The target is the eukaryotic 40S ribosomal protein S16, with the sequence: MSAVQTFGKKKTATAVAHVTPGRGLIRLNGAPISLVEPALLRYKVYEPVLVVGSDKFANIDIRLRVKGGGHVSQLYALRQAIAKGVVAFYAKNEDAASALELKKTLIAYDRTLLVADPRRAEPKKFGGRGARARRQKSYR

The starting binder is a 115-residue nanobody, with the sequence: QLQLVESGGGLVQAGGSMRLSCAASRNVEILAMGWHRQAPGKQRELVAKIVLEKPIYADSVKGRFTISRDNTKNTVYLQMNSLKVEDTAVYYCAAFVLETIRDYWGQGTQVTVSS

Structure prediction before any mutation:
């Protein structure tokens, strides 16, 4: 079985997942992922595990690095890197049908697990009053 | 200690319906809760679960089974309609608990669908 590497992104946060055959360990910058902060949002990094099942992670190790952004954006980047990682690992080391099933399950739950969310600010409701709808320049 | 208490199960004719329930013995924060099943000679497989507040179903049961969770989030129900002989299995309740970051399993309940 061979390793895969995947990436996650949220706002300015970027995460890299290195997925290898293993024993179910998930580490961030050398430490267990269970220690990630903030604790109130720790469940976000577990969402891929919850969605596809912990048994899909039992025979892989995932080493994560994250940089940029704030704590919340980093958690979202990490969860995306993990989700992409398990799909890519199964596609390479098992079969395309298994990987497709994982992908379908993740997308049905929350597509941002596999696809970056482009939003950085809440969209305005009004389009404005003329040809070039006037908006606050920096989005208030 | 957390225990998952299952109820329901038994014998039903094909085309019939059955409802399973599973309750956690303590009020803990459960992030995912649902049902797996294991037929004789087969591997255990997911049937349905609720992750946070969203249901996930196996393809083999979509449109026939409905999973729901009560407002206390301690109890999960599986409504099984249009049952087939192929649904015969031991059904296990499972819950993933935030504080321990692990799965807990019930003892299982037999569901037998006769033709």
């Amino acid at each position: 079985m061979s390793a895969v590497q995947t990436f996650g992104k949220k706002k300015t946060a970027t995460a890299v997942a290195h997925v290898t055959p293993g024993r179910g360990l998930i580490r961030l910058n050398g430490a267990p992922i269970s220690l990630v902060e903030p604790a109130l949002l720790r469940y976000k990094v577990y969402e891929p595990v919850l969605v596809v099942g912990s048994d899909k992670f039992a025979n892989i190790d995932i080493r994560l690095r994250v940089k940029g952004g704030g704590h919340v954006s980093q958690l979202y980047a990490l969860r995306q890197a993990i989700a992409k990682g398990v799909v890519a690992f199964y596609a390479k080391n098992e079969d395309a049908a298994s990987a497709l099933e994982l992908k379908k399950t993740l997308i049905a739950y929350d597509r941002t697990l596999l696809v970056a969310d482009p939003r950085r600010a809440e969209p305005k409701k009004f389009g404005g009053r003329g040809a070039r709808a006037r908006r606050q320049k920096s989005y208030r | 200690q957390l225990q998952l208490v299952e109820s329901g199960g038994g014998l039903v004719q094909a085309g019939g319906s059955m409802r399973l329930s599973c309750a956690a013995s303590r009020n803990v924060e459960i992030l995912a809760m649902g049902w797996h099943r294991q037929a004789p000679g087969k591997q255990r497989e997911l049937v349905a679960k609720i992750v946070l507040e969203k249901p996930i179903y196996a393809d083999s049961v979509k449109g026939r089974f409905t999973i729901s969770r009560d407002n206390t989030k301690n109890t999960v129900y599986l409504q099984m309609n249009s049952l087939k002989v192929e649904d015969t299995a031991v059904y296990y309740c499972a819950a993933f608990v935030l504080e321990t970051i692990r799965d807990y399993w019930g003892q299982g309940t037999q569901v037998t669908v006769s033709s």

The site is a largely helical surface around target Leu50 and Val51. Binder Leu31 and Ala32 (CDR1) and Phe96 (CDR3) gather around the leucine, while binder Val51 and Ile56 (CDR2) cover the valine. Target Tyr43, Tyr46 and Tyr109 offer further packing surface, and binder Lys49 and Asp103 supply hydrogen bonds. Residues are numbered sequentially along each chain, not by an antibody scheme. All structures and binding outcomes described here are computed rather than measured.

## Round 1: A32I

The A32I swap gives a binder predicted to underperform the starting design by a wide margin. Binder Ala32 rests against target Leu50, whereas the isoleucine variant has no reliably modelled bound position. A side chain that branches so close to the backbone may fit poorly here.

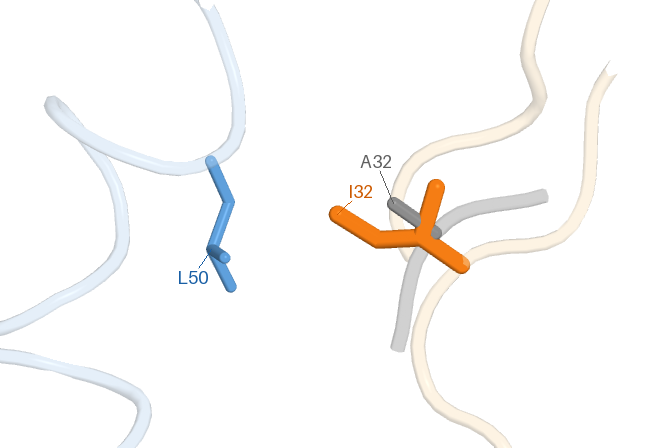
The A32I swap beside target Leu50, with the old side chain in gray, the new one in orange and the target in blue. Here and below, any dashes link polar atoms that lie close in one sampled model; some don't hold up in repeat predictions, and the text doesn't count them.

## Round 2: K49A

Next to the starting design, the K49A variant is predicted to bind far worse. Binder Lys49, in CDR2, hydrogen-bonds to the backbone of target Leu50 and Val51 and lies against that valine. Alanine has neither the reach nor the donor group, which may explain why the complex becomes uncertain.

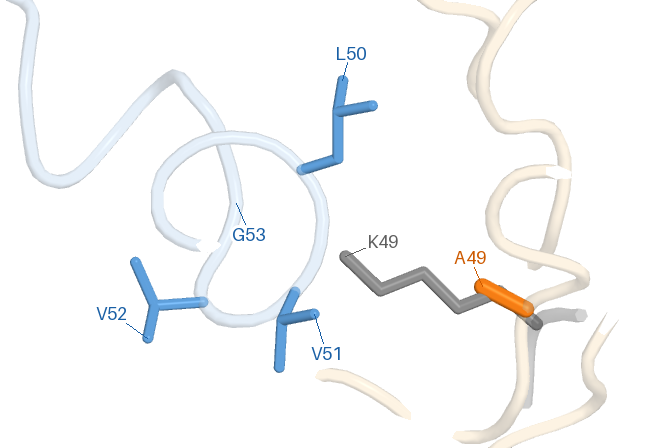
The K49A swap with target Leu50, Val51, Val52 and Gly53.

## Round 3: V51I and I101G

With V51I and I101G in place, predicted binding stays about level, and neither swap is kept. Binder Ile51 meets target Leu50, Val51 and Tyr109, as valine does. In CDR3, Gly101 only grazes target Tyr46, which binder Leu31 now reaches. Binder Lys49 loses its packing against target Val51, and binder Leu52 leaves target Glu47. These gains and losses may offset one another.

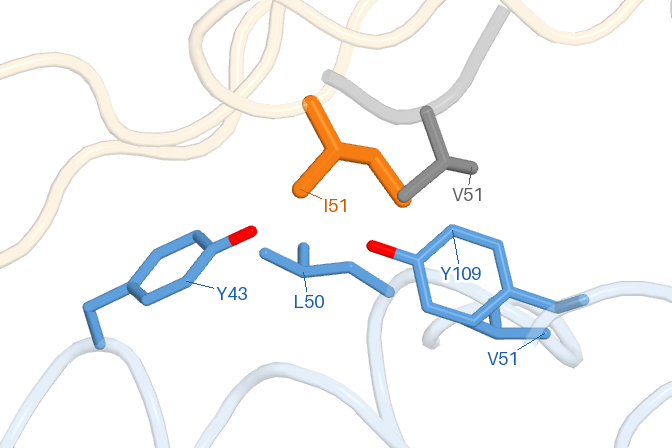
The V51I swap among target Tyr43, Leu50, Val51 and Tyr109.

## Round 4: L31Y and V51E

This round assesses L31Y with V51E, and computed binding is much weaker than that of the starting design. Originally, binder Leu31 touches target Tyr43 and Leu50, and binder Val51 sits in a hydrophobic patch. The variant cannot be placed with confidence. Burying a carboxylate or crowding in a ring could each be costly, but the two effects are not separated.

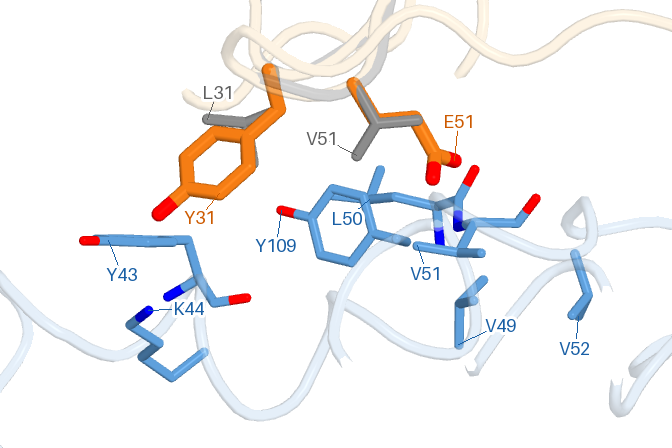
The V51E and L31Y swaps, laid onto the earlier design's pose, with target Tyr43, Lys44, Val49, Leu50, Val51, Val52 and Tyr109.

## Round 5: K49Q

The binder carrying K49Q is predicted to fall far short of the starting design. No dependable bound arrangement emerges. Glutamine can donate hydrogen bonds, but it is shorter than lysine and uncharged, so polarity alone seems insufficient to engage the backbone of target Leu50 and Val51.

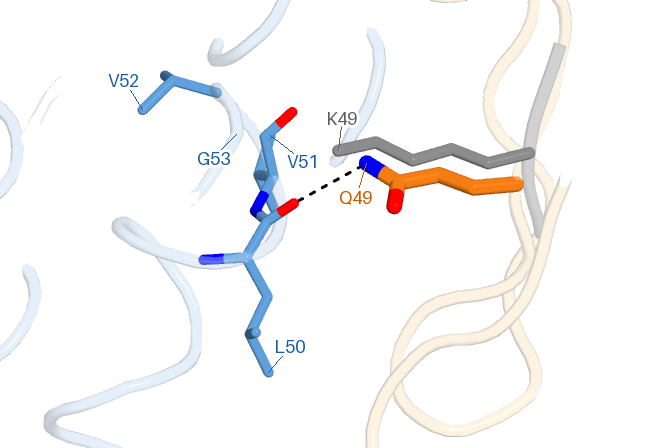
The K49Q swap near target Leu50 through Gly53.

## Round 6: K49Y

Compared with the starting design, the K49Y variant is expected to bind much worse. Its placement on the target is again unresolved. Tyrosine offers length, but its rigid ring and hydroxyl probably cannot reproduce the way lysine's flexible chain presents an amine to the target backbone.

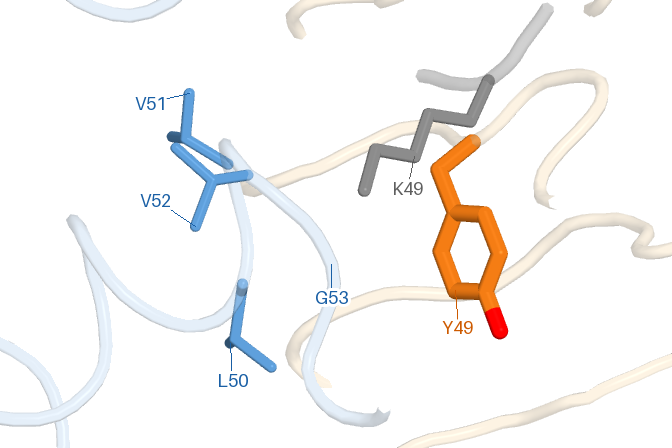
The K49Y swap alongside target Leu50, Val51, Val52 and Gly53.

## Round 7: K49V

With K49V in place, predicted binding falls, and the starting design remains the best design so far. Binder Val49 makes no consistent contact with the target, so lysine's hydrogen bonds go unreplaced. The contacts do not explain why valine costs less than the earlier replacements.

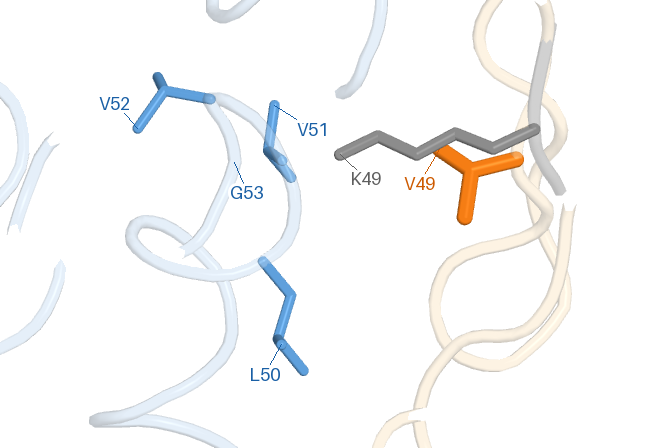
The K49V swap and the target stretch from Leu50 to Gly53.

## Round 8: L52I

The variant assessed here is L52I, and its modelled binding is stronger than that of the starting design, so the swap is carried forward. In CDR2, Leu52 touches target Tyr43 and Glu47, whereas Ile52 keeps only the tyrosine. Isoleucine may sit better against the ring, or keep nonpolar surface away from the acid, though the contacts alone do not establish why it helps.

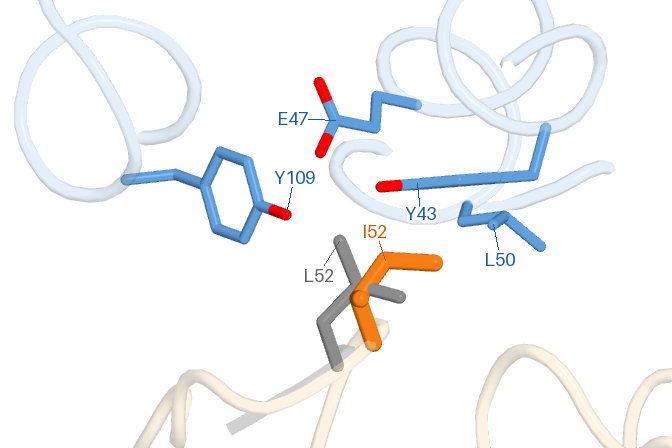
The L52I swap with target Tyr43, Glu47, Leu50 and Tyr109.

## Round 9: I101A

Adding I101A yields a binder predicted to outperform the best design so far, and the swap is retained alongside L52I. Binder Ala101 still touches target Tyr46, and binder Leu31 and Phe96 now join it there. Trimming this CDR3 side chain seems to let other residues close around the tyrosine.

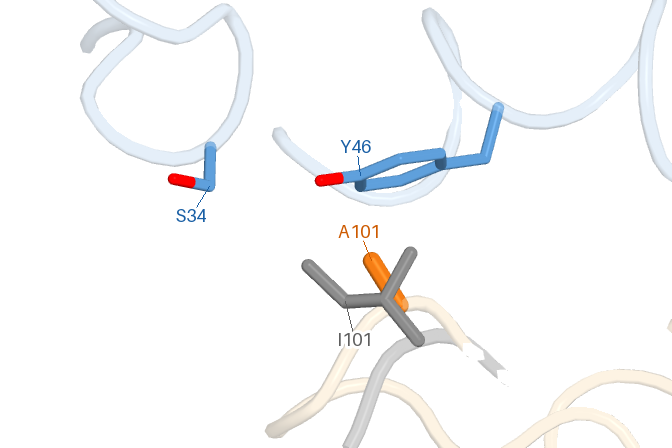
The I101A swap with target Ser34 and Tyr46.

## Round 10: I56F

Next to the best design so far, the I56F variant is predicted to bind about equally well, and it is not adopted. Binder Ile56 contacts only target Val51, while phenylalanine also extends to target Thr105 and Tyr109. The wider footprint brings no clear computed benefit by itself.

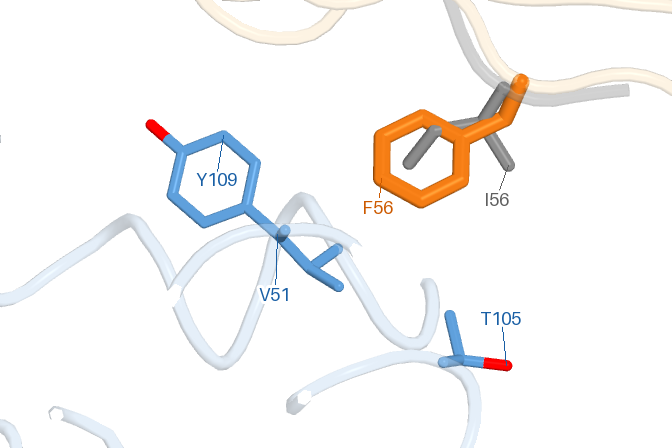
The I56F swap with target Val51, Thr105 and Tyr109.

## Round 11: L31M and F96M

With L31M and F96M in place, computed binding drops, and both are set aside. Binder Met31 preserves leucine's contacts with target Tyr43, Tyr46 and Leu50. Binder Met96 holds target Leu50 but loses Tyr46. The missing aromatic contact is a plausible cause, although the extra flexibility of either methionine could contribute.

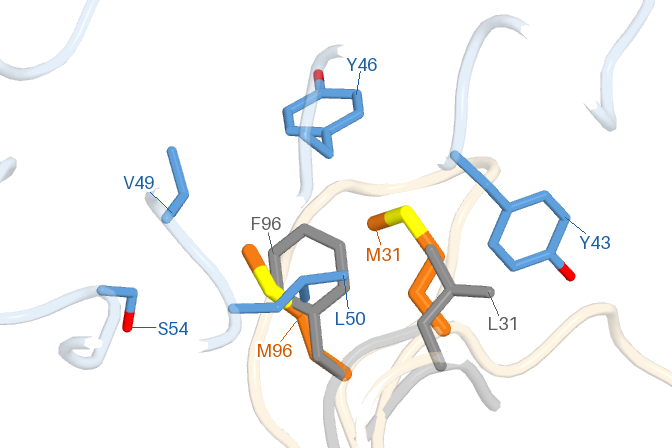
The L31M and F96M swaps among target Tyr43, Tyr46, Val49, Leu50 and Ser54.

## Round 12: K49A and A101F

Here K49A is assessed together with A101F, and predicted binding is far weaker than that of the best design so far. The variant has no trustworthy bound structure. Removing binder Lys49 and its hydrogen bonds could suffice, as round 2 suggests, so the effect of binder Phe101 near target Tyr46 remains unknown.

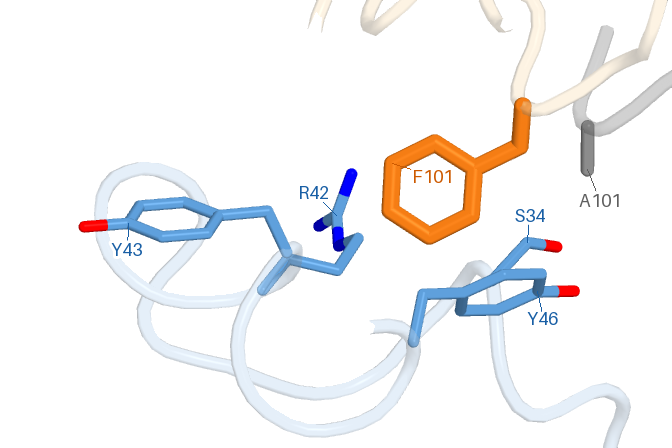
The A101F swap with target Ser34, Arg42, Tyr43 and Tyr46.

## Round 13: K49D

The K49D binder is predicted to underperform the best design so far severely. Binder Asp49 merely brushes target Leu50, and the hydrogen bonds to the backbone are gone. A short, negative side chain is presumably a poor partner for carbonyl oxygens. Binder Glu29 gains a hydrogen bond and packing with target Tyr43, but these do not compensate.

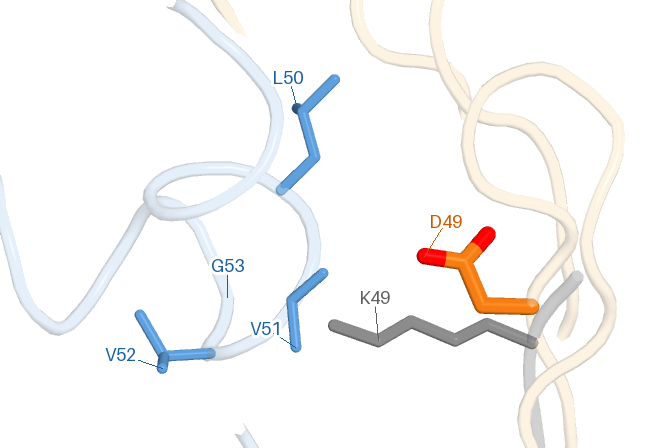
The K49D swap beside target Leu50 through Gly53.

## Round 14: V51I

Set against the best design so far, the V51I variant is expected to bind worse, so valine stays. Binder Ile51 retains target Leu50, Val51 and Tyr109 as partners, but binder Ala32 loses touch with target Leu50. The added bulk may nudge CDR1 away. In round 3, the accompanying I101G or the different background may have masked this cost.

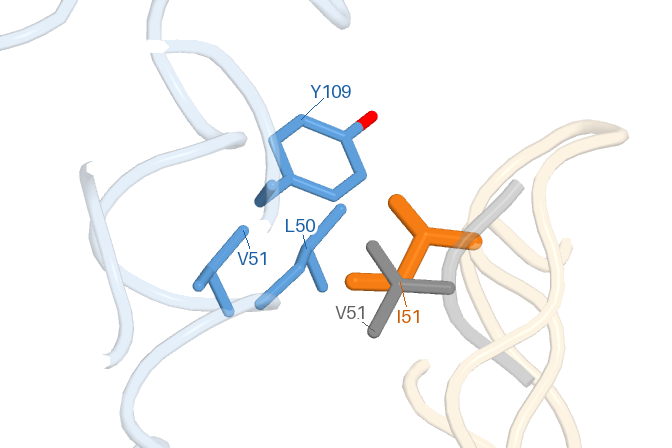
The V51I swap with target Leu50, Val51 and Tyr109.

## Round 15: A32M and I56F

With A32M and I56F in place, predicted binding rises, and both are kept. Binder Met32 lies against target Leu50, as alanine does, and binder Phe56 again spans target Val51, Thr105 and Tyr109. Because I56F alone is neutral on the same background, the gain appears to require Met32, by itself or in concert with Phe56. Unbranched methionine may adapt to a space that isoleucine, in round 1, cannot.

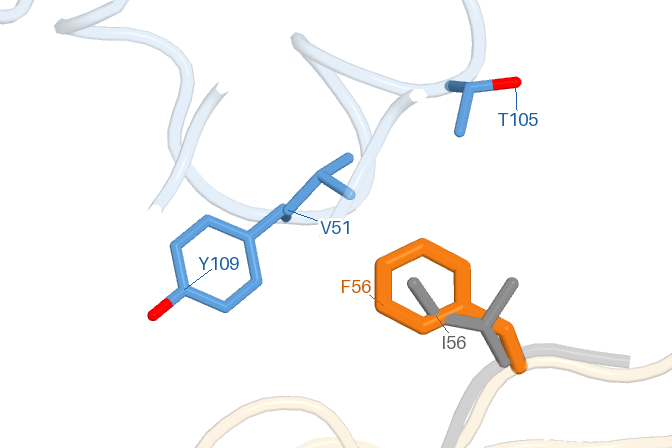
The I56F swap against target Val51, Thr105 and Tyr109.

## The resulting design

The best design overall carries A32M, L52I, I56F and I101A. It is predicted to bind far better than the starting design, and its interface is modelled with confidence.

Its sequence is: QLQLVESGGGLVQAGGSMRLSCAASRNVEILMMGWHRQAPGKQRELVAKIVIEKPFYADSVKGRFTISRDNTKNTVYLQMNSLKVEDTAVYYCAAFVLETARDYWGQGTQVTVSS

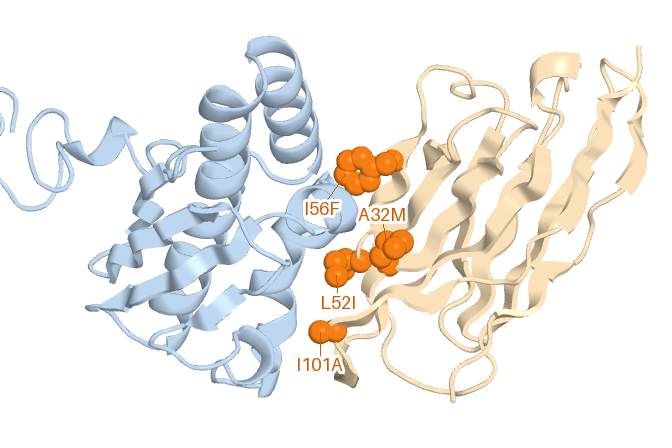
The whole final complex, with the target in pale blue, the binder in pale orange and the side chains that differ from the start as orange spheres.

The predictions favor a binder that pairs a polar anchor with closely fitted hydrophobic packing. The anchor is binder Lys49, whose long, positive side chain reaches the backbone of target Leu50 and Val51. Binder Leu31, Met32, Val51 and Phe96 enclose target Leu50. Binder Ile52 suits target Tyr43, while a small Ala101 appears to leave room for binder Leu31, Phe96 and Leu98 around target Tyr46. Binder position 56 accepts isoleucine or phenylalanine. Binder Lys54 hydrogen-bonds to the backbone of target Ala108, and binder Asp103 to target Ser54, though neither is tested by a swap.

Above all, the predictions disfavor replacing binder Lys49. They also argue against isoleucine at binder positions 32 and 51, and against the pairs L31Y with V51E and L31M with F96M. On this surface, side-chain shape seems to matter more to predicted binding than added bulk or a wider footprint.